User: A lysine on one helix of my target, an Smr domain-containing protein, reaches toward a cluster of aspartates on a 94-residue minibinder. What else surrounds it?

Target sequence: MNEKSGDYFELPIDGILDLHTFSPKEVKTLIPDYIDACLEKNILNIRIIHGKGTGVLRTIVHSILKKHPSVQSFRLDPEPGSSWGATLVQLKKND

Starting binder: MEEEFRRRYERLAGEILEISKDELSEEEQERLERQQREIFERALARYRENREAGLSPEEAREGFMEEWIEGMVDLLLDNDLDDALEYMHRFFNQ

Advisor: That is the target's K28, which forms salt bridges with the binder's D80 and D82. Nearby, the target's P24, V56, L57, T59 and I60 make a largely nonpolar surface, covered by binder helices 3 and 4. All structures and binding changes discussed here are computed predictions, not experimental observations. Each round is compared with the parent, meaning the best design so far.

User: Does I69->Y leave binding unchanged?

Advisor: No, predicted binding goes down. On binder helix 3, tyrosine rests against the target's V56 and T59 as isoleucine does, but the binder's F92 loses its packing against target T54. The larger ring may disturb the neighbouring fit. The starting design remains the parent.

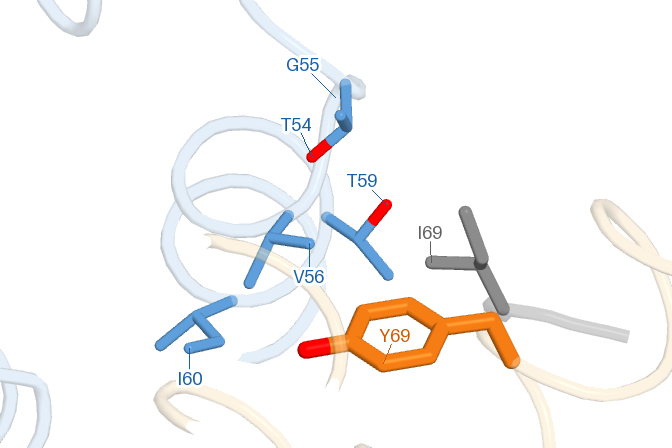
I69->Y near target V56 and T59, with the old side chain in gray, the new one in orange and target residues in blue. Dashes in these pictures mark polar contacts in a single prediction; the text counts only contacts that most of the models share.

User: E86->R/F92->V: good idea or bad idea for binding?

Advisor: Bad idea; modelled binding drops. In the parent's helix 4, E86 grazes target S23, P24 and K25, while F92 lies against target T54 and V56. The variant cannot be placed reliably. Arginine near a lysine could be unfavourable, but neither mutation is isolated.

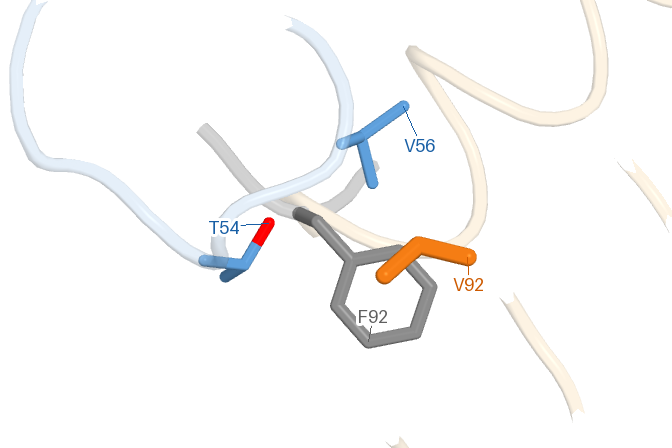
F92->V beside target T54 and V56.

User: Should the L85->K variant bind worse than the parent?

Advisor: Yes, it is predicted to bind far worse. The binder's L85, on helix 4, nestles against target P24 and I60, and with lysine no dependable arrangement emerges. Burying a charge on that nonpolar patch is probably costly.

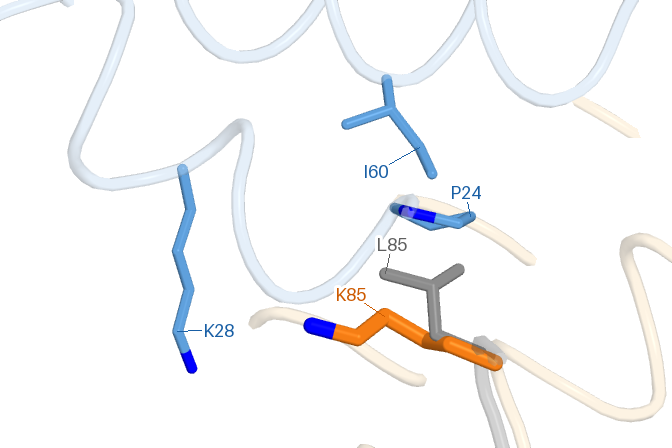
L85->K among target P24, K28 and I60.

User: Does I69->T/F92->S strengthen binding?

Advisor: No, computed binding stays about the same, so the parent stands. The binder's T69 still meets target V56 and T59. Its S92 keeps the packing against target T54 and V56 and the backbone hydrogen bond to T54, adding a side-chain bond there. Neither position seems to demand a large hydrophobic residue.

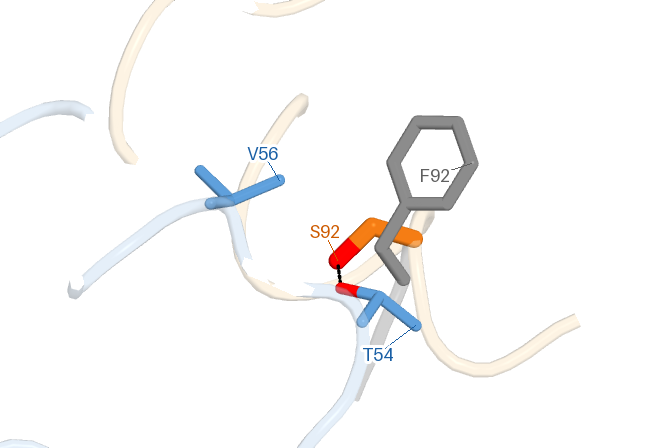
F92->S beside target T54 and V56.

User: Should V73->L/D74->E be avoided?

Advisor: Yes, binding is expected to drop. On the parent's helix 3, V73 sits against target T59 and I60, and D74 hydrogen-bonds to target S63. Both mutations keep the chemistry but add length, which may crowd a close fit, though there is no trustworthy structure to confirm that.

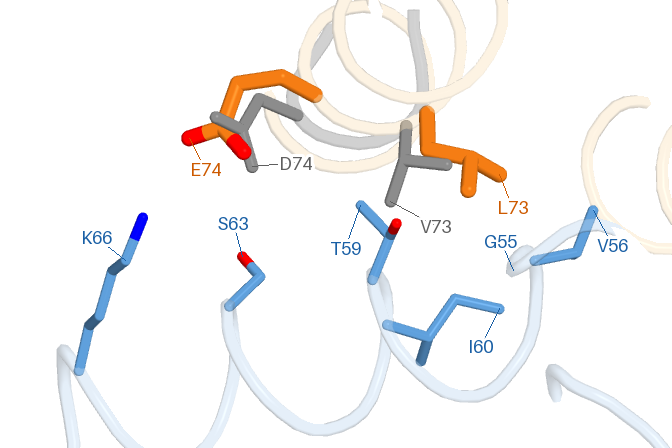
V73->L/D74->E facing target T59, I60 and S63.

User: Does L85->E leave binding unchanged?

Advisor: No, predicted binding goes down. Glutamate gains a salt bridge to target K28 but gives up leucine's contact with P24 and I60. At target T54, the binder's N93 gains a hydrogen bond while its F92 loses packing. Since either charge at binder position 85 does harm, nonpolar contact appears to matter more there.

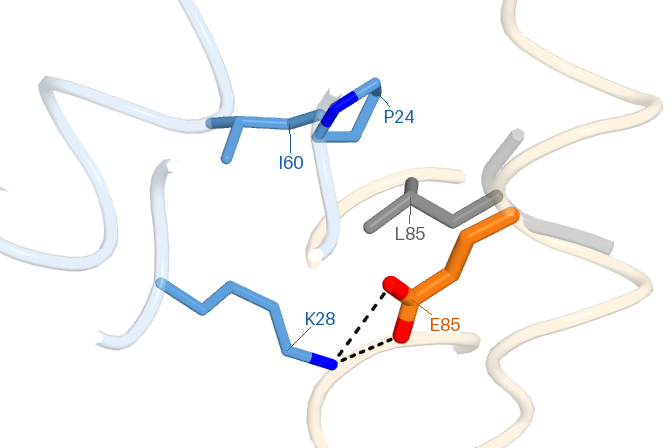
L85->E among target P24, K28 and I60.

User: Is I69->W/E70->H a good or bad idea for binding?

Advisor: Bad idea; modelled binding falls sharply. The parent's I69 touches target V56 and T59, and its E70 leans on T59. The variant has no convincing placement. Bulky rings may not fit this part of helix 3, consistent with the earlier tyrosine, but the blame cannot be divided.

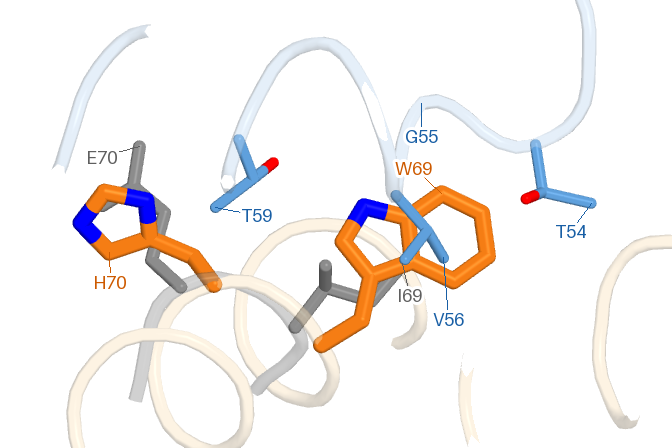
I69->W/E70->H near target V56 and T59.

User: We are deciding which designs to keep. Should H89->Y/F92->T bind worse than the parent?

Advisor: No, it is predicted to bind about the same, and the parent stays. On helix 4, tyrosine retains histidine's contact with target P24 and V56, though not L57. Threonine keeps the backbone hydrogen bond to target T54 without phenylalanine's packing. This end of the helix appears fairly tolerant.

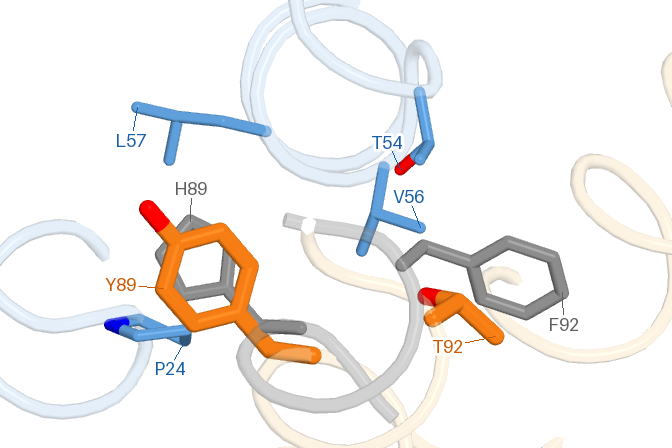
H89->Y/F92->T with target P24, T54, V56 and L57.

User: Does V73->G/L85->V strengthen binding?

Advisor: No, computed binding gets much weaker. The parent's V73 and L85 both meet target I60, and also reach T59 and P24 respectively. Trimming them plausibly hollows out the interface, and glycine may loosen helix 3, but the variant's position on the target is uncertain.

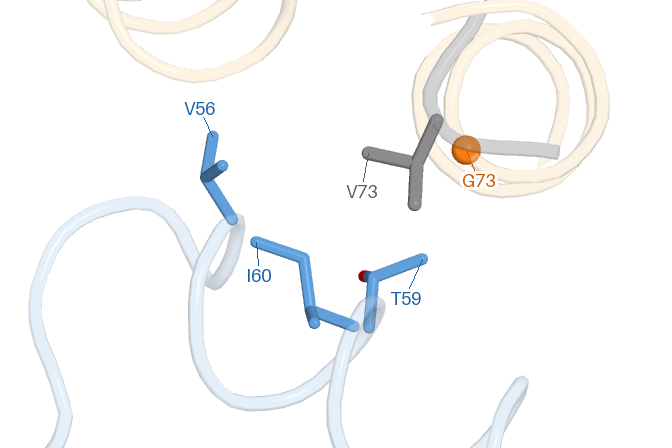
V73->G near target V56, T59 and I60, with the variant laid onto the parent's pose.

User: Should E70->D/E86->Y be avoided?

Advisor: Yes, expected binding drops. Binder position 70 swaps packing against target T59 for a hydrogen bond to it, while Y86 only skims target P24. The binder's F92 also loses its backbone hydrogen bond to target T54. The new polar contact apparently fails to cover the losses.

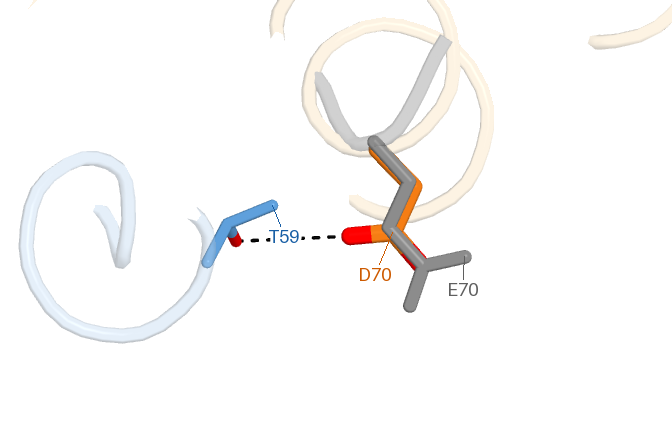
E70->D beside target T59.

User: Does E86->D/F92->M leave binding unchanged?

Advisor: No, predicted binding goes up, and this becomes the parent. Where glutamate hardly engages, the shorter D86 hydrogen-bonds to the backbone of target K25. The binder's M92 keeps the backbone bond to target T54 and packs against V56, though no longer T54. Its neighbour N93 gains hydrogen bonds to T54's backbone and side chain. These polar contacts may explain the gain, but this round cannot separate the mutations.

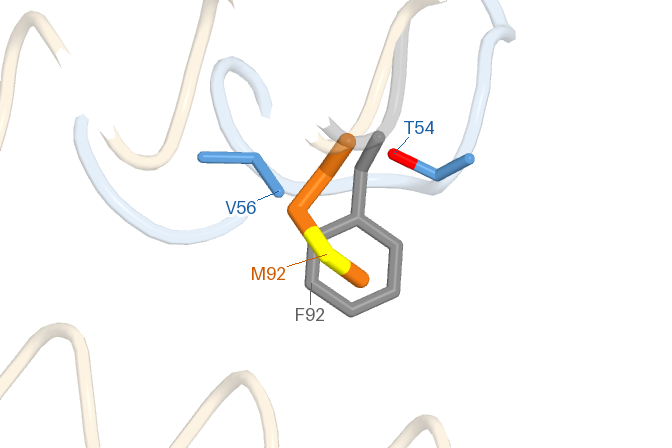
F92->M beside target T54 and V56.

User: E70->W/L77->I: good idea or bad idea?

Advisor: Bad idea; modelled binding drops. In this parent, E70 forms a salt bridge with target K66, which tryptophan sacrifices while lying against T59 and H62. Further along helix 3, position 77 moves its contact from target K28 to I60, and the binder's N93 loses its bond to target T54's backbone. Extra nonpolar contact seems a poor exchange here.

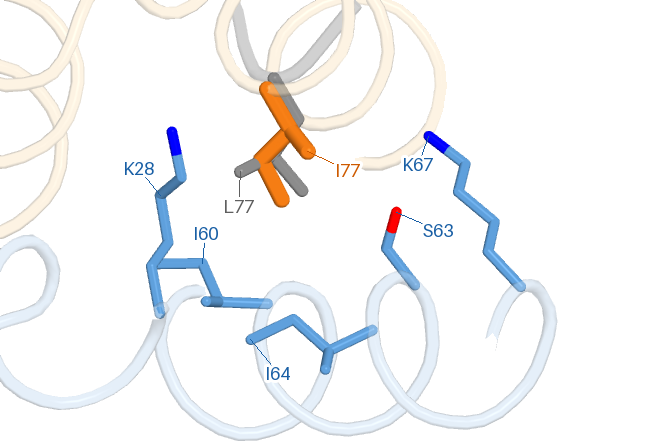
L77->I near target K28, I60 and I64.

User: Should F5->L/D83->N bind worse than the parent?

Advisor: No, it is predicted to bind better, and both mutations carry forward. Position 5, on binder helix 1, has no lasting target contact with either residue, and position 83, on helix 4, only brushes target K25 before and after. At target T54, the binder's M92 gains packing while its N93 loses the bond to the backbone. These contacts do not explain the improvement.

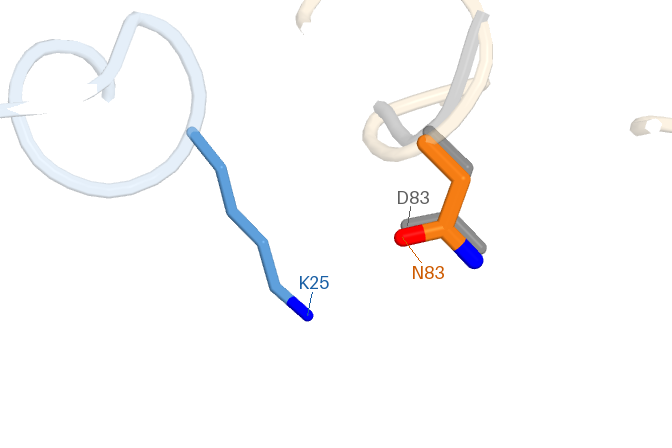
D83->N beside target K25.

User: Does M88->F strengthen binding?

Advisor: Yes, computed binding strengthens, making this the parent. Methionine on helix 4 scarcely reaches target V56, whereas phenylalanine settles against it. The rigid ring probably covers that nonpolar side chain better, outweighing the packing that the binder's M92 loses at target T54.

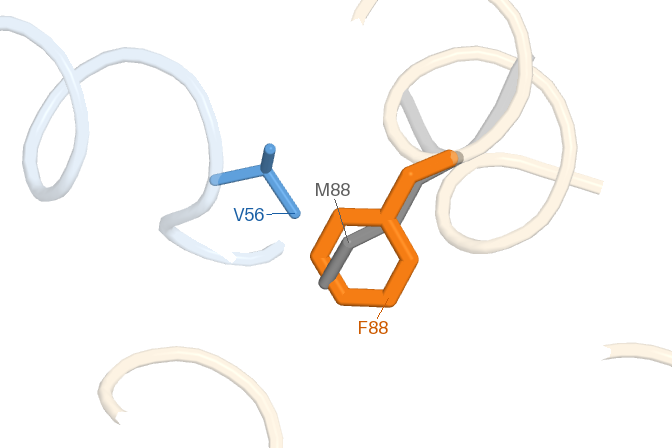
M88->F beside target V56.

User: Should L77->A/D80->Q be avoided?

Advisor: Yes, predicted binding drops steeply. The parent holds target K28 with packing from L77 and a salt bridge from the loop residue D80. Neither replacement keeps a steady hold on the target. Hydrogen bonds from binder D74 to target S63 and from binder N83 to target K25, both present in this parent, also vanish. The grip on K28 may therefore support its surroundings.

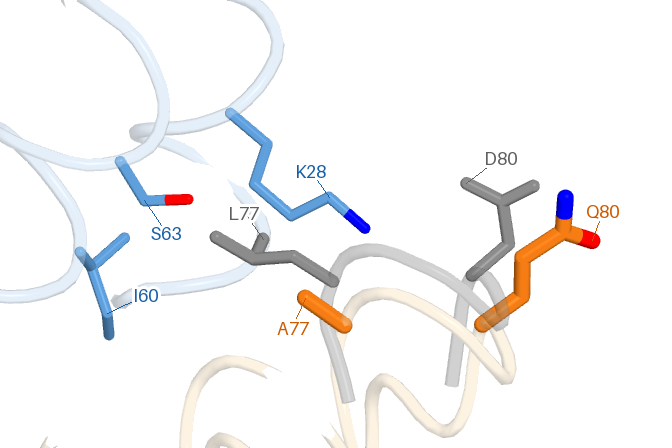
L77->A/D80->Q with target K28, I60 and S63.

User: Does D86->E leave binding unchanged?

Advisor: No, modelled binding goes down. Aspartate lies against target K25 and hydrogen-bonds to its backbone, while glutamate rests on P24 instead. The binder's N83 also loses its bond to K25. The charge is identical, so side-chain length is the likely cause.

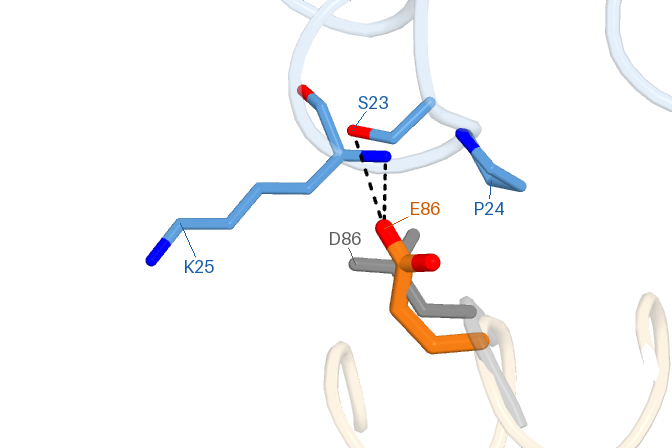
D86->E near target S23, P24 and K25.

User: V73->W/D74->L: good or bad for binding?

Advisor: Bad; expected binding falls a long way. Tryptophan reaches target K28, I60 and I64 in place of valine's T59 and I60. Leucine cannot hydrogen-bond to target S63 and merely grazes K67. The binder shifts, pulling its L85 off target P24 and I60 and its N83 off target K25. The big ring may act as a wedge, though the lost polar contact could contribute.

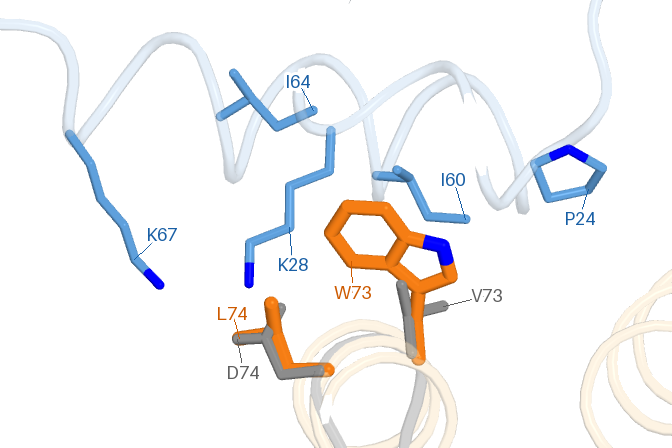
V73->W/D74->L near target K28, I60, I64 and K67, with the parent laid onto the new pose.

User: Should A45->E/N93->S bind worse than the parent?

Advisor: No, the prediction is about the same, so the parent is kept. Position 45, on binder helix 2, makes no steady target contact either way. Serine at 93 gives up asparagine's hydrogen bond to target T54, which suggests that bond is dispensable.

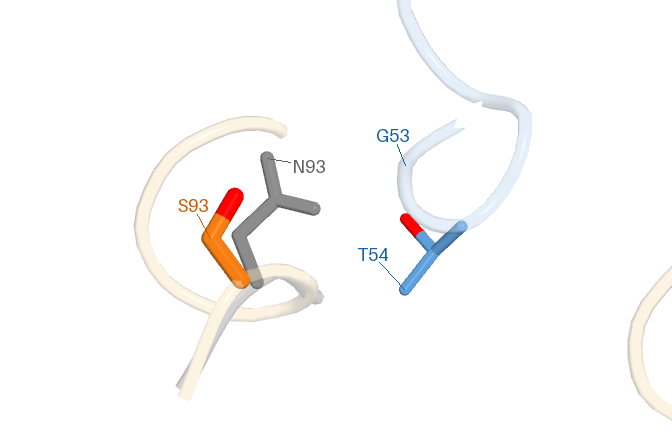
N93->S near target G53 and T54.

User: Does D82->Y/D86->E strengthen binding?

Advisor: No, computed binding gets far weaker. Tyrosine on helix 4 still touches target K25 and K28 but lacks aspartate's salt bridge to K28, and the binder's D80 loses its bridge too. Binder positions 83 and 86 again lose their hydrogen bonds to K25. The fall exceeds that of D86->E alone, suggesting that the charge at 82 matters.

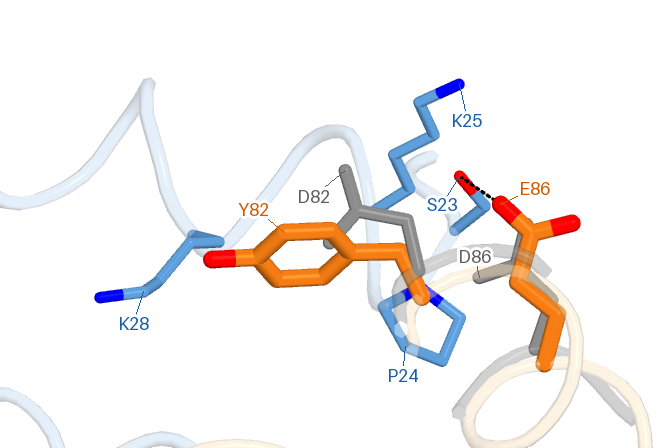
D82->Y/D86->E with target S23, P24, K25 and K28.

User: Which design comes out best overall?

Advisor: The one carrying F5->L/D83->N/E86->D/M88->F/F92->M. It is predicted to bind far better than the start, with a confidently modelled interface.

Its sequence: MEEELRRRYERLAGEILEISKDELSEEEQERLERQQREIFERALARYRENREAGLSPEEAREGFMEEWIEGMVDLLLDNDLDNALDYFHRFMNQ

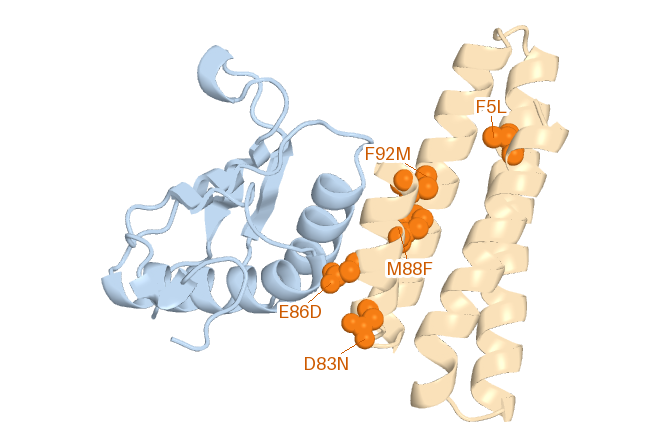
The whole final complex, with the target in pale blue, the binder in pale orange and side chains that differ from the start as orange spheres.

User: What does this target want from a binder?

Advisor: The predictions favor a closely fitted nonpolar centre. The binder's V73 and L85 cover target P24, T59 and I60, and its F88 adds contact with target V56.

Around that centre, they favor acidic side chains facing the target's lysines. The binder's D80 and D82 pair with K28, with L77 packed alongside, while its E70 and D78 pair with K66 and K67, although D78 is never varied. Short polar residues supply hydrogen bonds: binder D74 to target S63, and binder N83 and D86 to target K25. The preference for aspartate over glutamate at 86 is especially clear. Binder positions 89, 92 and 93 look more forgiving.

The predictions disfavor a charge at binder position 85 and large aromatic rings at 69. Judging from paired mutations, they also disfavor resizing V73 or stripping away the residues that hold target K28.